Client: The target is ethanolamine kinase from Percomorphaceae: MLIDFEYSSYNYRGFDFGNHFCEWMYDYTYNQWPFYKATQKNYPTREQQLHFIRTYLAQQRGHSDMSKDQTQEEEAMIIEANRYALASHFLWGLWSIIQAKISKIEFGYMDYAQCRFDGYLKLKKAFS

The starting antibody Fv is: VH: EVQLVESGGGLVQPGGSLRLSCAASGFILAMHYIHWVRQAPGKGLEWVASILYLKGKTYYADSVKGRFTISADTSKNTAYLQMNSLRAEDTAVYYCARESGLIPILRLIAYWGQGTLVTVSS VL: DIQMTQSPSSLSASVGDRVTITCRASQSVGDLVAWYQQKPGKAPKLLIYSAYILQSGVPSRFSGSRSGTDFTLTISSLQPEDFATYYCQQSRTNPWTFGQGTKVEIK

Co-folded model of the target and the binder:
């Protein structure tokens, strides 16, 4: 179900952003077991997240809008995206456990699941 | 609807330069892997370059590394392939393509443009 | 680089025939093989991904299978619209590589 997931709704956007931020940390073309490499420090900085969000908004509106209202919107979108990054870690961790049982692809699915759950706990602690 | 429209192909002399464009609609180009794949006349498909703009990642086939540069202009929702030091063996139809989504480890090309012909000849 | 070797290079078949196309990877790619159909003057069209899974909108007469590093595309009952060139492609490692193609022609 979520494997072929494509965003099409307002709340969907927050998950897509959070998921993209998490993906900055992972390289799935790594050629040694477990066939991914995680670099936790690659999680985007606030400035990189703002650039991401501003690029998105400029595309949707056909121009940059530097109003006070847009600045407040950008801040809300950052908060939302980082909360949805928790959902991304949990989702793909669970997905990876399932794939460890059913997938024929050579990949360290249980190792990746643990990595995603560790990322969940680390990010959740950062919000407290 | 996802669409990719290539342009900028044409006839160019060996050693020349050309810039291909890939105009995207129906999605935000900067958020997806975009690929250039080429096909020489009567030949098979060859992957050329990839970009994921917002991650700052670019990749190149060895045959074009140092000569070609993939880039994007997010305000125009458009990717580019700058081709320098062109050779006869670069003659091909160049396709712009997008991966299907952000599913870990599933990297498959589901969306293709119509292609633009580049001919490198004296 | 991983080489993808298709066979045959071409074949002739009649409507209703069962057609089988084979692709061999030079090293393990797991299930990360896709199949594309290309008609003259058109872009490739994704048929099958992950060796087995039909892309949305692809007729059920198309199927894929794997035995080790050997991959097979099967058309169970060839239709007039299936005369095209077919390519396999591995996505396990960069650079992504395609087979040389198999042209399916009217007998």
């Amino acid at each position: 179900m979520l494997i072929d997931f494509e965003y099409s709704s307002y709340n969907y956007r927050g998950f897509d952003f959070g998921n993209h931020f998490c993906e900055w940390m992972y390289d799935y073309t790594y050629n040694q077991w477990p066939f991914y490499k995680a670099t936790q420090k690659n999680y985007p900085t606030r400035e990189q997240q703002l650039h991401f969000i501003r690029t998105y908004l400029a595309q949707q509106r056909g121009h940059s809008d530097m109003s006070k209202d847009q600045t407040q919107e950008e801040e809300a979108m950052i908060i939302e995206a980082n909360r949805y990054a928790l959902a991304s870690h949990f989702l793909w961790g669970l997905w990876s456990i399932i794939q460890a049982k059913i997938s024929k692809i050579e990949f360290g699915y249980m190792d990746y699941a643990q990595c995603r759950f560790d990322g969940y706990l680390k990010l959740k602690k950062a919000f407290s | 609807e996802v669409q990719l429209v290539e342009s900028g192909g044409g006839l160019v002399q060996p050693g020349g330069s050309l810039r291909l464009s890939c105009a995207a609609s129906g999605f935000i180009l900067a958020m997806h892997y975009i690929h250039w794949v080429r096909q020489a006349p009567g030949k098979g498909l060859e992957w050329v370059a990839s970009i994921l703009y917002l991650k700052g990642k670019t990749y190149y086939a060895d045959s074009v590394k140092g000569r070609f540069t993939i880039s994007a202009d997010t305000s125009k929702n458009t990717a580019y392939l700058q081709m320098n030091s062109l050779r006869a063996e670069d003659t091909a139809v160049y396709y712009c393509a997008r991966e299907s989504g952000l599913i870990p480890i599933l990297r498959l090309i589901a969306y293709w443009g119509q292609g633009t012909l580049v001919t490198v000849s004296s | 680089d991983i080489q993808m070797t298709q066979s045959p290079s071409s074949l002739s078949a009649s409507v209703g025939d069962r057609v089988t196309i084979t692709c061999r990877a030079s090293q393990s790619v797991g299930d990360l093989v896709a199949w594309y159909q290309q008609k003259p003057g058109k872009a490739p069209k994704l048929l099958i991904y992950s060796a087995y899974i039909l892309q949305s909108g692809v007729p059920s007469r198309f199927s894929g299978s794997r035995s080790g590093t050997d991959f097979t595309l099967t058309i169970s009952s060839l239709q007039p619209e299936d005369f095209a060139t077919y390519y396999c492609q591995q996505s396990r490692t960069n650079p992504w590589t395609f087979g040389q193609g198999t042209k399916v022609e009217i007998k």

Consultant: Every structure and binding outcome here is a prediction from a modelled interface, not a measurement.

Client: Numbering sequentially along each chain, H:I105 rests against target Y28, I105, F107 and Y109, while H:L106 grazes target I105. Tell me if H:I105M/H:L106Y compromises binding.

Consultant: Yes, predicted binding is compromised, so the starting design remains the parent sequence. The candidate has no reliable pose, and neither mutation can be blamed individually.

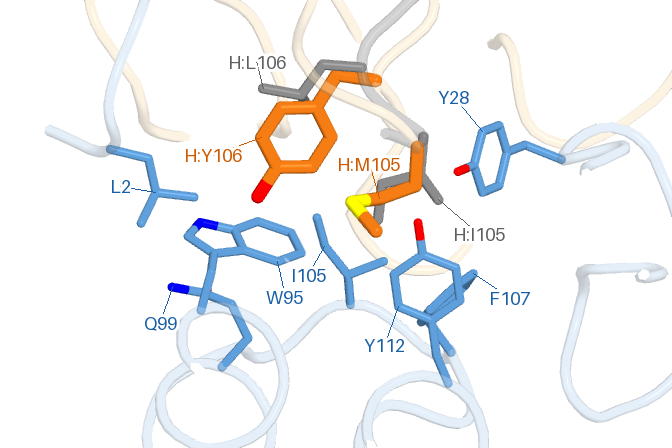
H:I105M/H:L106Y near target Y28, W95, I105 and F107, with old side chains gray, new ones orange and target residues blue. Each close-up shows one of several predicted models, with close polar atoms joined by dashes; the text counts only contacts that most of the models share.

Client: H:I103 touches target I3, D4 and W92, and H:P104 sits against target Y28, W92 and W95. In what direction, if any, would H:I103F/H:P104R move binding?

Consultant: Sharply downward in the prediction, with no dependable placement. Arginine plausibly brings too much length and charge to an aromatic site that suits compact proline.

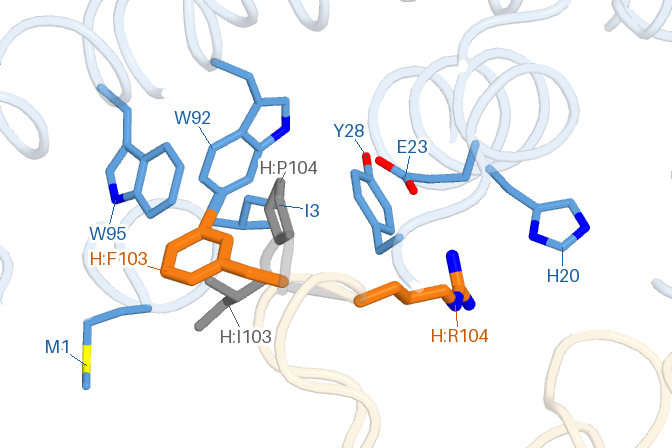
H:I103F/H:P104R near target I3, Y28, W92 and W95.

Client: H:P104 and H:I105 both lean on target Y28 and nearby aromatics. Does H:P104R/H:I105R make this binder stickier?

Consultant: No, it is predicted to be far less sticky. Its contacts are uncertain, but burying two positive charges against these rings would probably be costly.

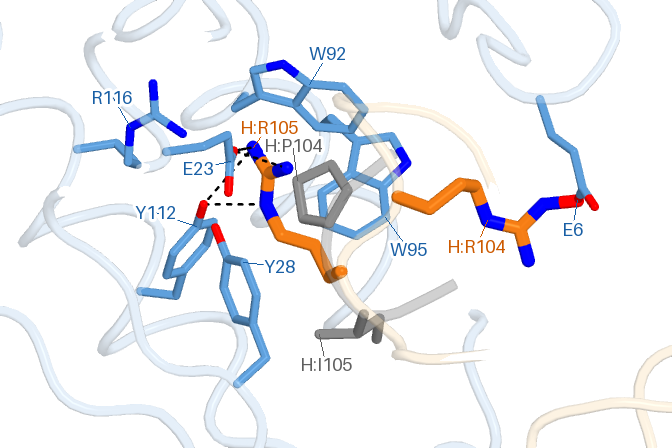
H:P104R/H:I105R near target E23, Y28, W92 and W95.

Client: H:R98 skims target E6, and L:D31 lies against target K104 and I105. How should H:R98H/L:D31W rank against the parent sequence?

Consultant: Below it in predicted binding. No trustworthy pose shows why. Tryptophan may be too bulky there in CDR-L1, or histidine may unsettle the base of CDR-H3.

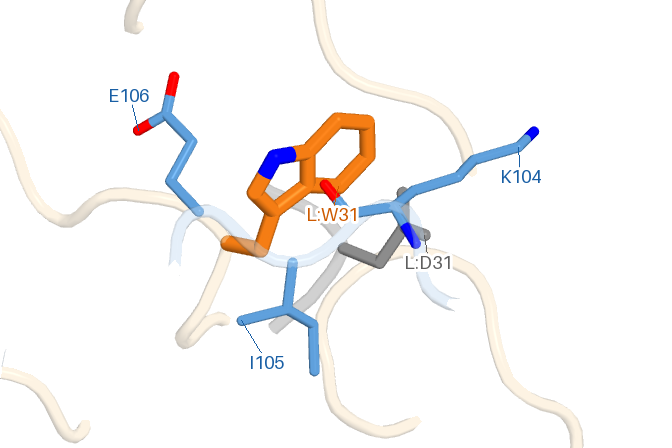
L:D31W near target K104, I105 and E106.

Client: With H:P104 against the target's aromatic cluster and L:D31 beside target K104 and I105, tell me if H:P104L/L:D31S compromises binding.

Consultant: Yes, predicted binding is severely compromised, and the pose is unresolved. Leucine is still nonpolar, so proline's shape or backbone restraint may matter, although losing the aspartate could also contribute.

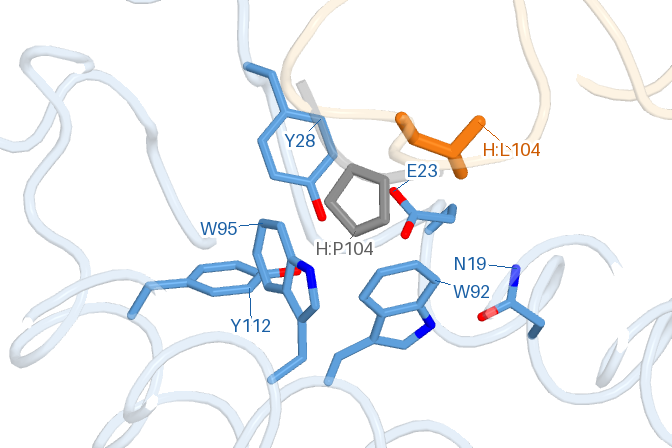
H:P104L near target E23, Y28, W92 and W95.

Client: H:I105 nestles among target Y28, I105, F107 and Y109, while L:Y52 just reaches target K104. Which way, if any, would H:I105D/L:Y52H move binding?

Consultant: Steeply downward, by prediction. No clear binding arrangement emerges, but aspartate would likely have to shed water to enter a hydrophobic patch that offers its charge little in return.

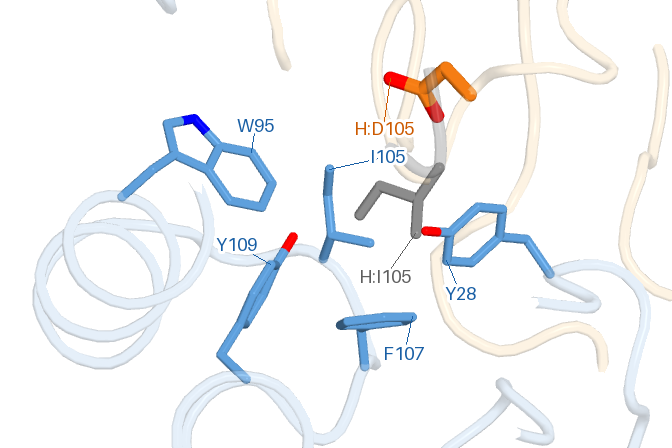
H:I105D near target Y28, I105, F107 and Y109.

Client: H:L54 in CDR-H2 contacts target F52 and T55, and H:L102 in CDR-H3 contacts target H20. Does H:L54Y/H:L102E make the binder stickier?

Consultant: Yes, much stickier in the model, and this becomes the parent sequence. The binder repositions, with H:Y54 against target H20 and W24 and H:E102 only brushing target W92. H:I28 gains target Y12, H:I103 trades target I3 for W95, and L:S50 reaches target I105, though H:M31 loses its backbone hydrogen bond to target H20. Tyrosine's broad ring may suit those helical aromatics better than leucine does, but the two mutations are not separated.

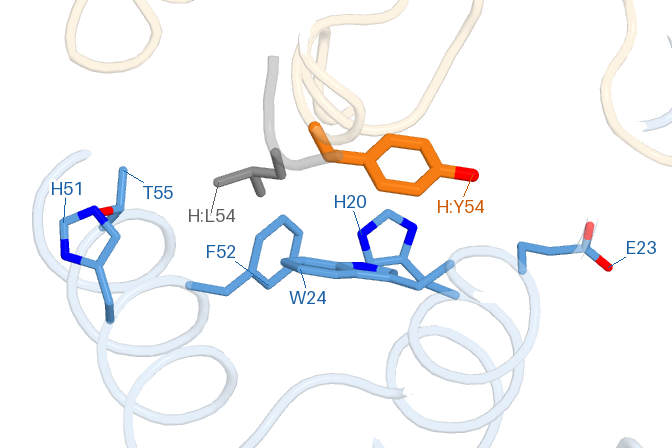
H:L54Y near target H20, W24, F52 and T55.

Client: H:P104 now meets target Y28 and W92, and L:D31 still meets target K104 and I105. Where does H:P104F/L:D31Q rank against the parent sequence?

Consultant: Far below it in computed binding. Both positions keep their partners, and glutamine adds a hydrogen bond to the target K104 backbone. However, the pose moves, and despite gains elsewhere, H:I28 loses target Y12, H:I103 loses target W95 and H:N77 loses its hydrogen bond to target Q59. Making room for phenylalanine may disturb the wider interface.

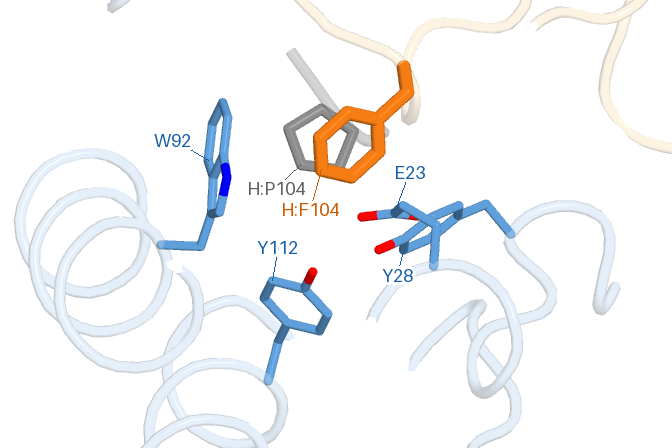
H:P104F near target E23, Y28, W92 and Y112.

Client: H:Y54 lies against target H20 and W24, and L:S50 against target I105. Tell me if H:Y54N/L:S50R compromises binding.

Consultant: Yes, the predicted loss is large, with no reliable structure to inspect. Asparagine probably cannot replace the ring's packing surface, and arginine may fit poorly beside the target's isoleucine.

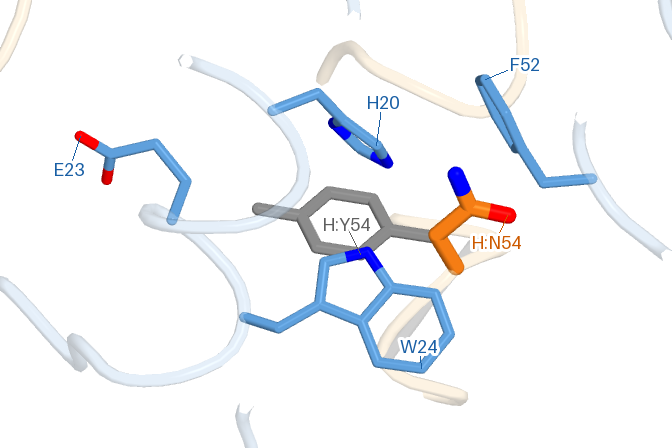
H:Y54N near target H20, E23, W24 and F52.

Client: H:I105 touches target Y28, W95, I105, F107 and Y109, while L:G30 hardly reaches target E106. In what direction, if any, would H:I105M/L:G30I move binding?

Consultant: Upward in the prediction, and both mutations join the parent sequence. H:M105 keeps target Y28, W95 and F107, while L:I30 settles against target F35 and E106. L:R66 gains a salt bridge to target E106, whose backbone now hydrogen-bonds to L:D31 instead of L:R92. Isoleucine may fill space that glycine leaves empty while methionine preserves hydrophobic packing, though neither can be credited alone.

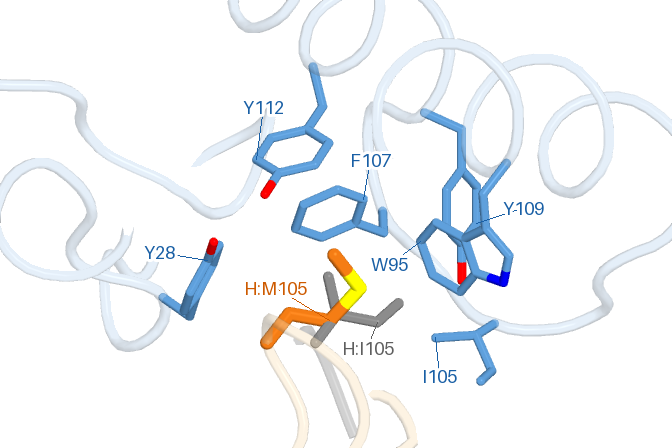
H:I105M near target Y28, W95, I105, F107 and Y109.

Client: H:I103 rests on target W95, and L:R92 touches target N31 and hydrogen-bonds to its backbone. Does H:I103H/L:R92I make the binder stickier?

Consultant: No, less sticky as modelled. H:H103 hydrogen-bonds to target Y28 and Y112 and contacts target W92 and W95, but L:I92 has no lasting partner, and H:I28 and H:M31 both lose target Y12. Those losses, or the cost of burying a polar ring, may outweigh the new bonds.

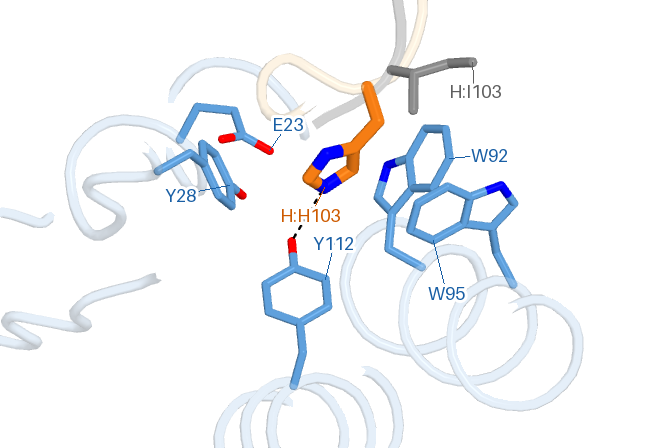
H:I103H near target Y28, W92, W95 and Y112.

Client: H:L106 currently makes no consistent contact with the target. How should H:L106Y rank against the parent sequence?

Consultant: Above it in predicted binding, so it is carried forward. H:Y106 lies against target W95 and I105 and hydrogen-bonds to target Y109, suggesting that both its ring and its hydroxyl are useful. L:I53 also gains target I105. The parent sequence now contains H:I105M/H:L106Y, the pair that fares worse in the starting design. Its value apparently depends on the other mutations, perhaps through the altered pose.

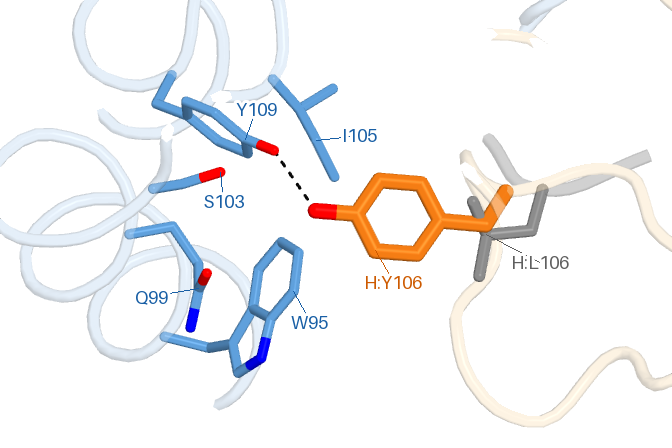
H:L106Y near target W95, Q99, I105 and Y109.

Client: H:F27 grazes target Q59. L:D31 touches target I105 and hydrogen-bonds to the target E106 backbone, close to that residue's like charge. Tell me if H:F27Q/L:D31M compromises binding.

Consultant: Yes, heavily, according to the prediction. H:Q27 has no stable target contact, and L:M31 touches target I105 and E106 without the hydrogen bond. That bond may be worth more than relief from charge repulsion, or phenylalanine may support the shape of CDR-H1.

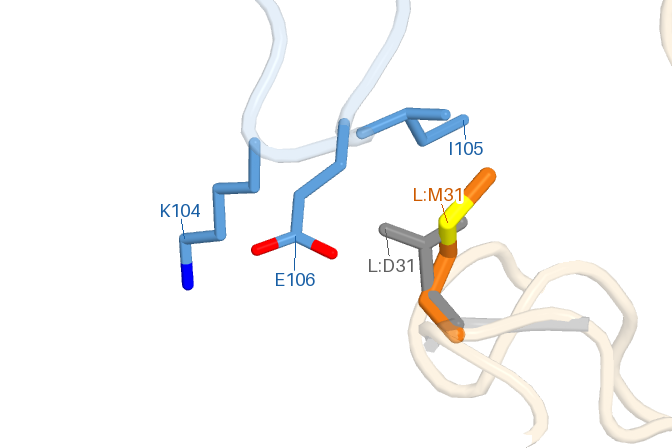
L:D31M near target K104, I105 and E106.

Client: H:M31 sits among target F17, H20 and F52. H:K55 lies along target W24 and hydrogen-bonds to the target Y26 backbone. Which way, if any, would H:M31H/H:K55Y move binding?

Consultant: Far downward in the model, leaving no convincing pose. Rigid rings may fit badly where flexible chains sit, and tyrosine is unlikely to reproduce lysine's bond to the target backbone.

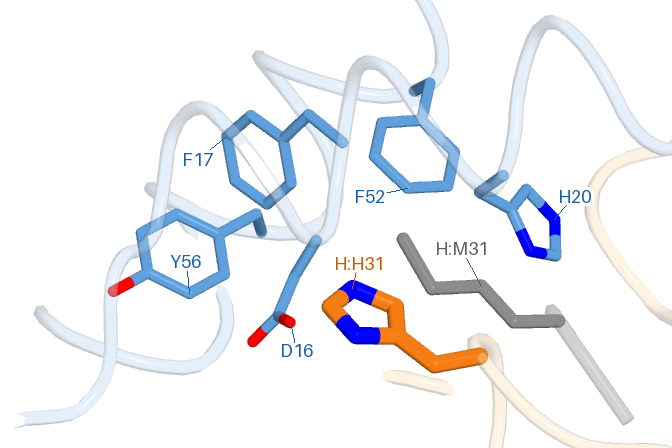
H:M31H near target F17, H20, F52 and Y56.

Client: H:I28 contacts target F17, F52 and Y56, and H:I103 contacts target W92 and W95. Does H:I28L/H:I103F make the binder stickier?

Consultant: Yes, it is predicted to be stickier, and both mutations are kept. H:L28 touches target Y12 and Y56, and its backbone hydrogen-bonds to that Y12. H:F103 retains both tryptophans, while H:M105 takes over target W92 from H:P104. Leucine's different branching or phenylalanine's flat ring may improve the fit. This also suggests that arginine is the main problem in H:I103F/H:P104R, although the backgrounds differ.

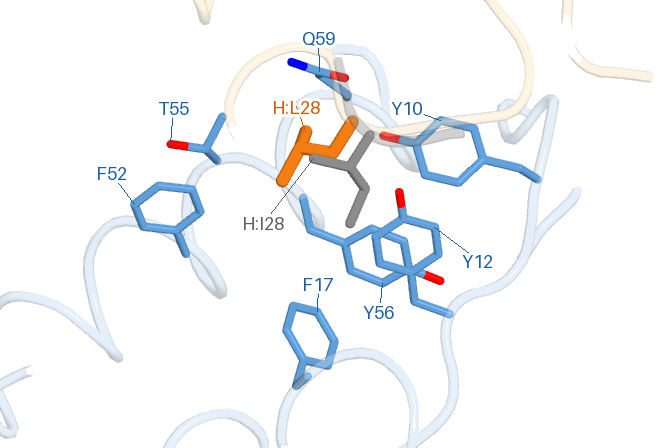
H:I28L near target Y12, F17, F52 and Y56.

Client: H:P104 now rests on target Y28. Where does H:P104E rank against the parent sequence?

Consultant: Far below it in predicted binding, with no dependable pose. Glutamate might be repelled by target E23, but candidates carrying arginine, leucine or phenylalanine here also fall sharply, albeit alongside other mutations. Losing proline's compact, constrained ring is the likelier common cause.

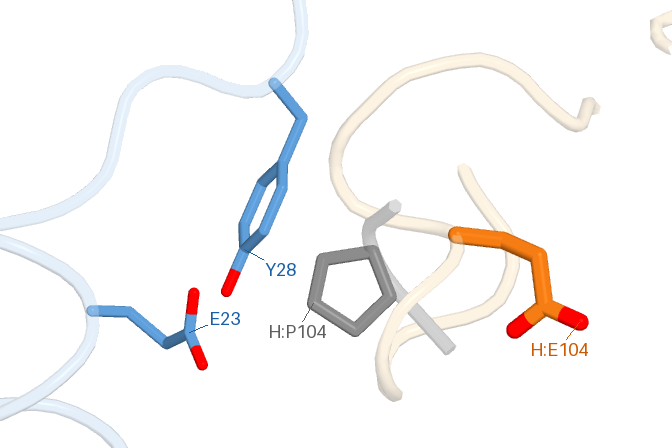
H:P104E laid onto the parent sequence's pose, near target E23 and Y28.

Client: Which design comes out best overall?

Consultant: The one carrying H:I28L/H:L54Y/H:L102E/H:I103F/H:I105M/H:L106Y/L:G30I, predicted to bind far better than the start: VH: EVQLVESGGGLVQPGGSLRLSCAASGFLLAMHYIHWVRQAPGKGLEWVASILYYKGKTYYADSVKGRFTISADTSKNTAYLQMNSLRAEDTAVYYCARESGEFPMYRLIAYWGQGTLVTVSS VL: DIQMTQSPSSLSASVGDRVTITCRASQSVIDLVAWYQQKPGKAPKLLIYSAYILQSGVPSRFSGSRSGTDFTLTISSLQPEDFATYYCQQSRTNPWTFGQGTKVEIK

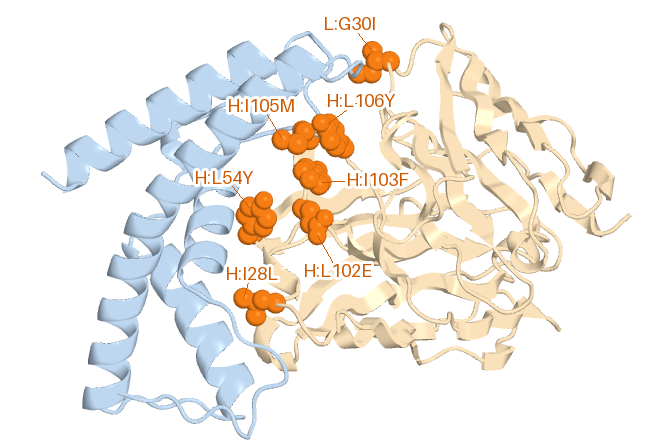
The whole final complex, with the target pale blue, the binder pale orange and side chains that differ from the start as orange spheres.

Client: What does this target want from a binder?

Consultant: The predictions favor a largely hydrophobic CDR-H3 against target Y28, W92, W95 and F107. That means aromatic H:F103, compact H:P104, nonpolar H:M105 and, in this background, H:Y106 with its hydrogen bond to target Y109. That tyrosine is the only gain traced to a single mutation.

Around target Y12, H20, W24 and F52, they favor nonpolar H:L28 and H:M31, aromatic H:Y54, and H:K55 reaching the target backbone. Near target F35, I105 and E106, they favor packing from L:I30 and polar contacts from L:D31 and L:R66, with L:R92 bonding to the target N31 backbone.

They argue most clearly against replacing H:P104. Paired mutations also caution against putting a charge at H:105, shrinking H:Y54, or giving up the hydrogen bonds of H:K55, L:D31 and L:R92.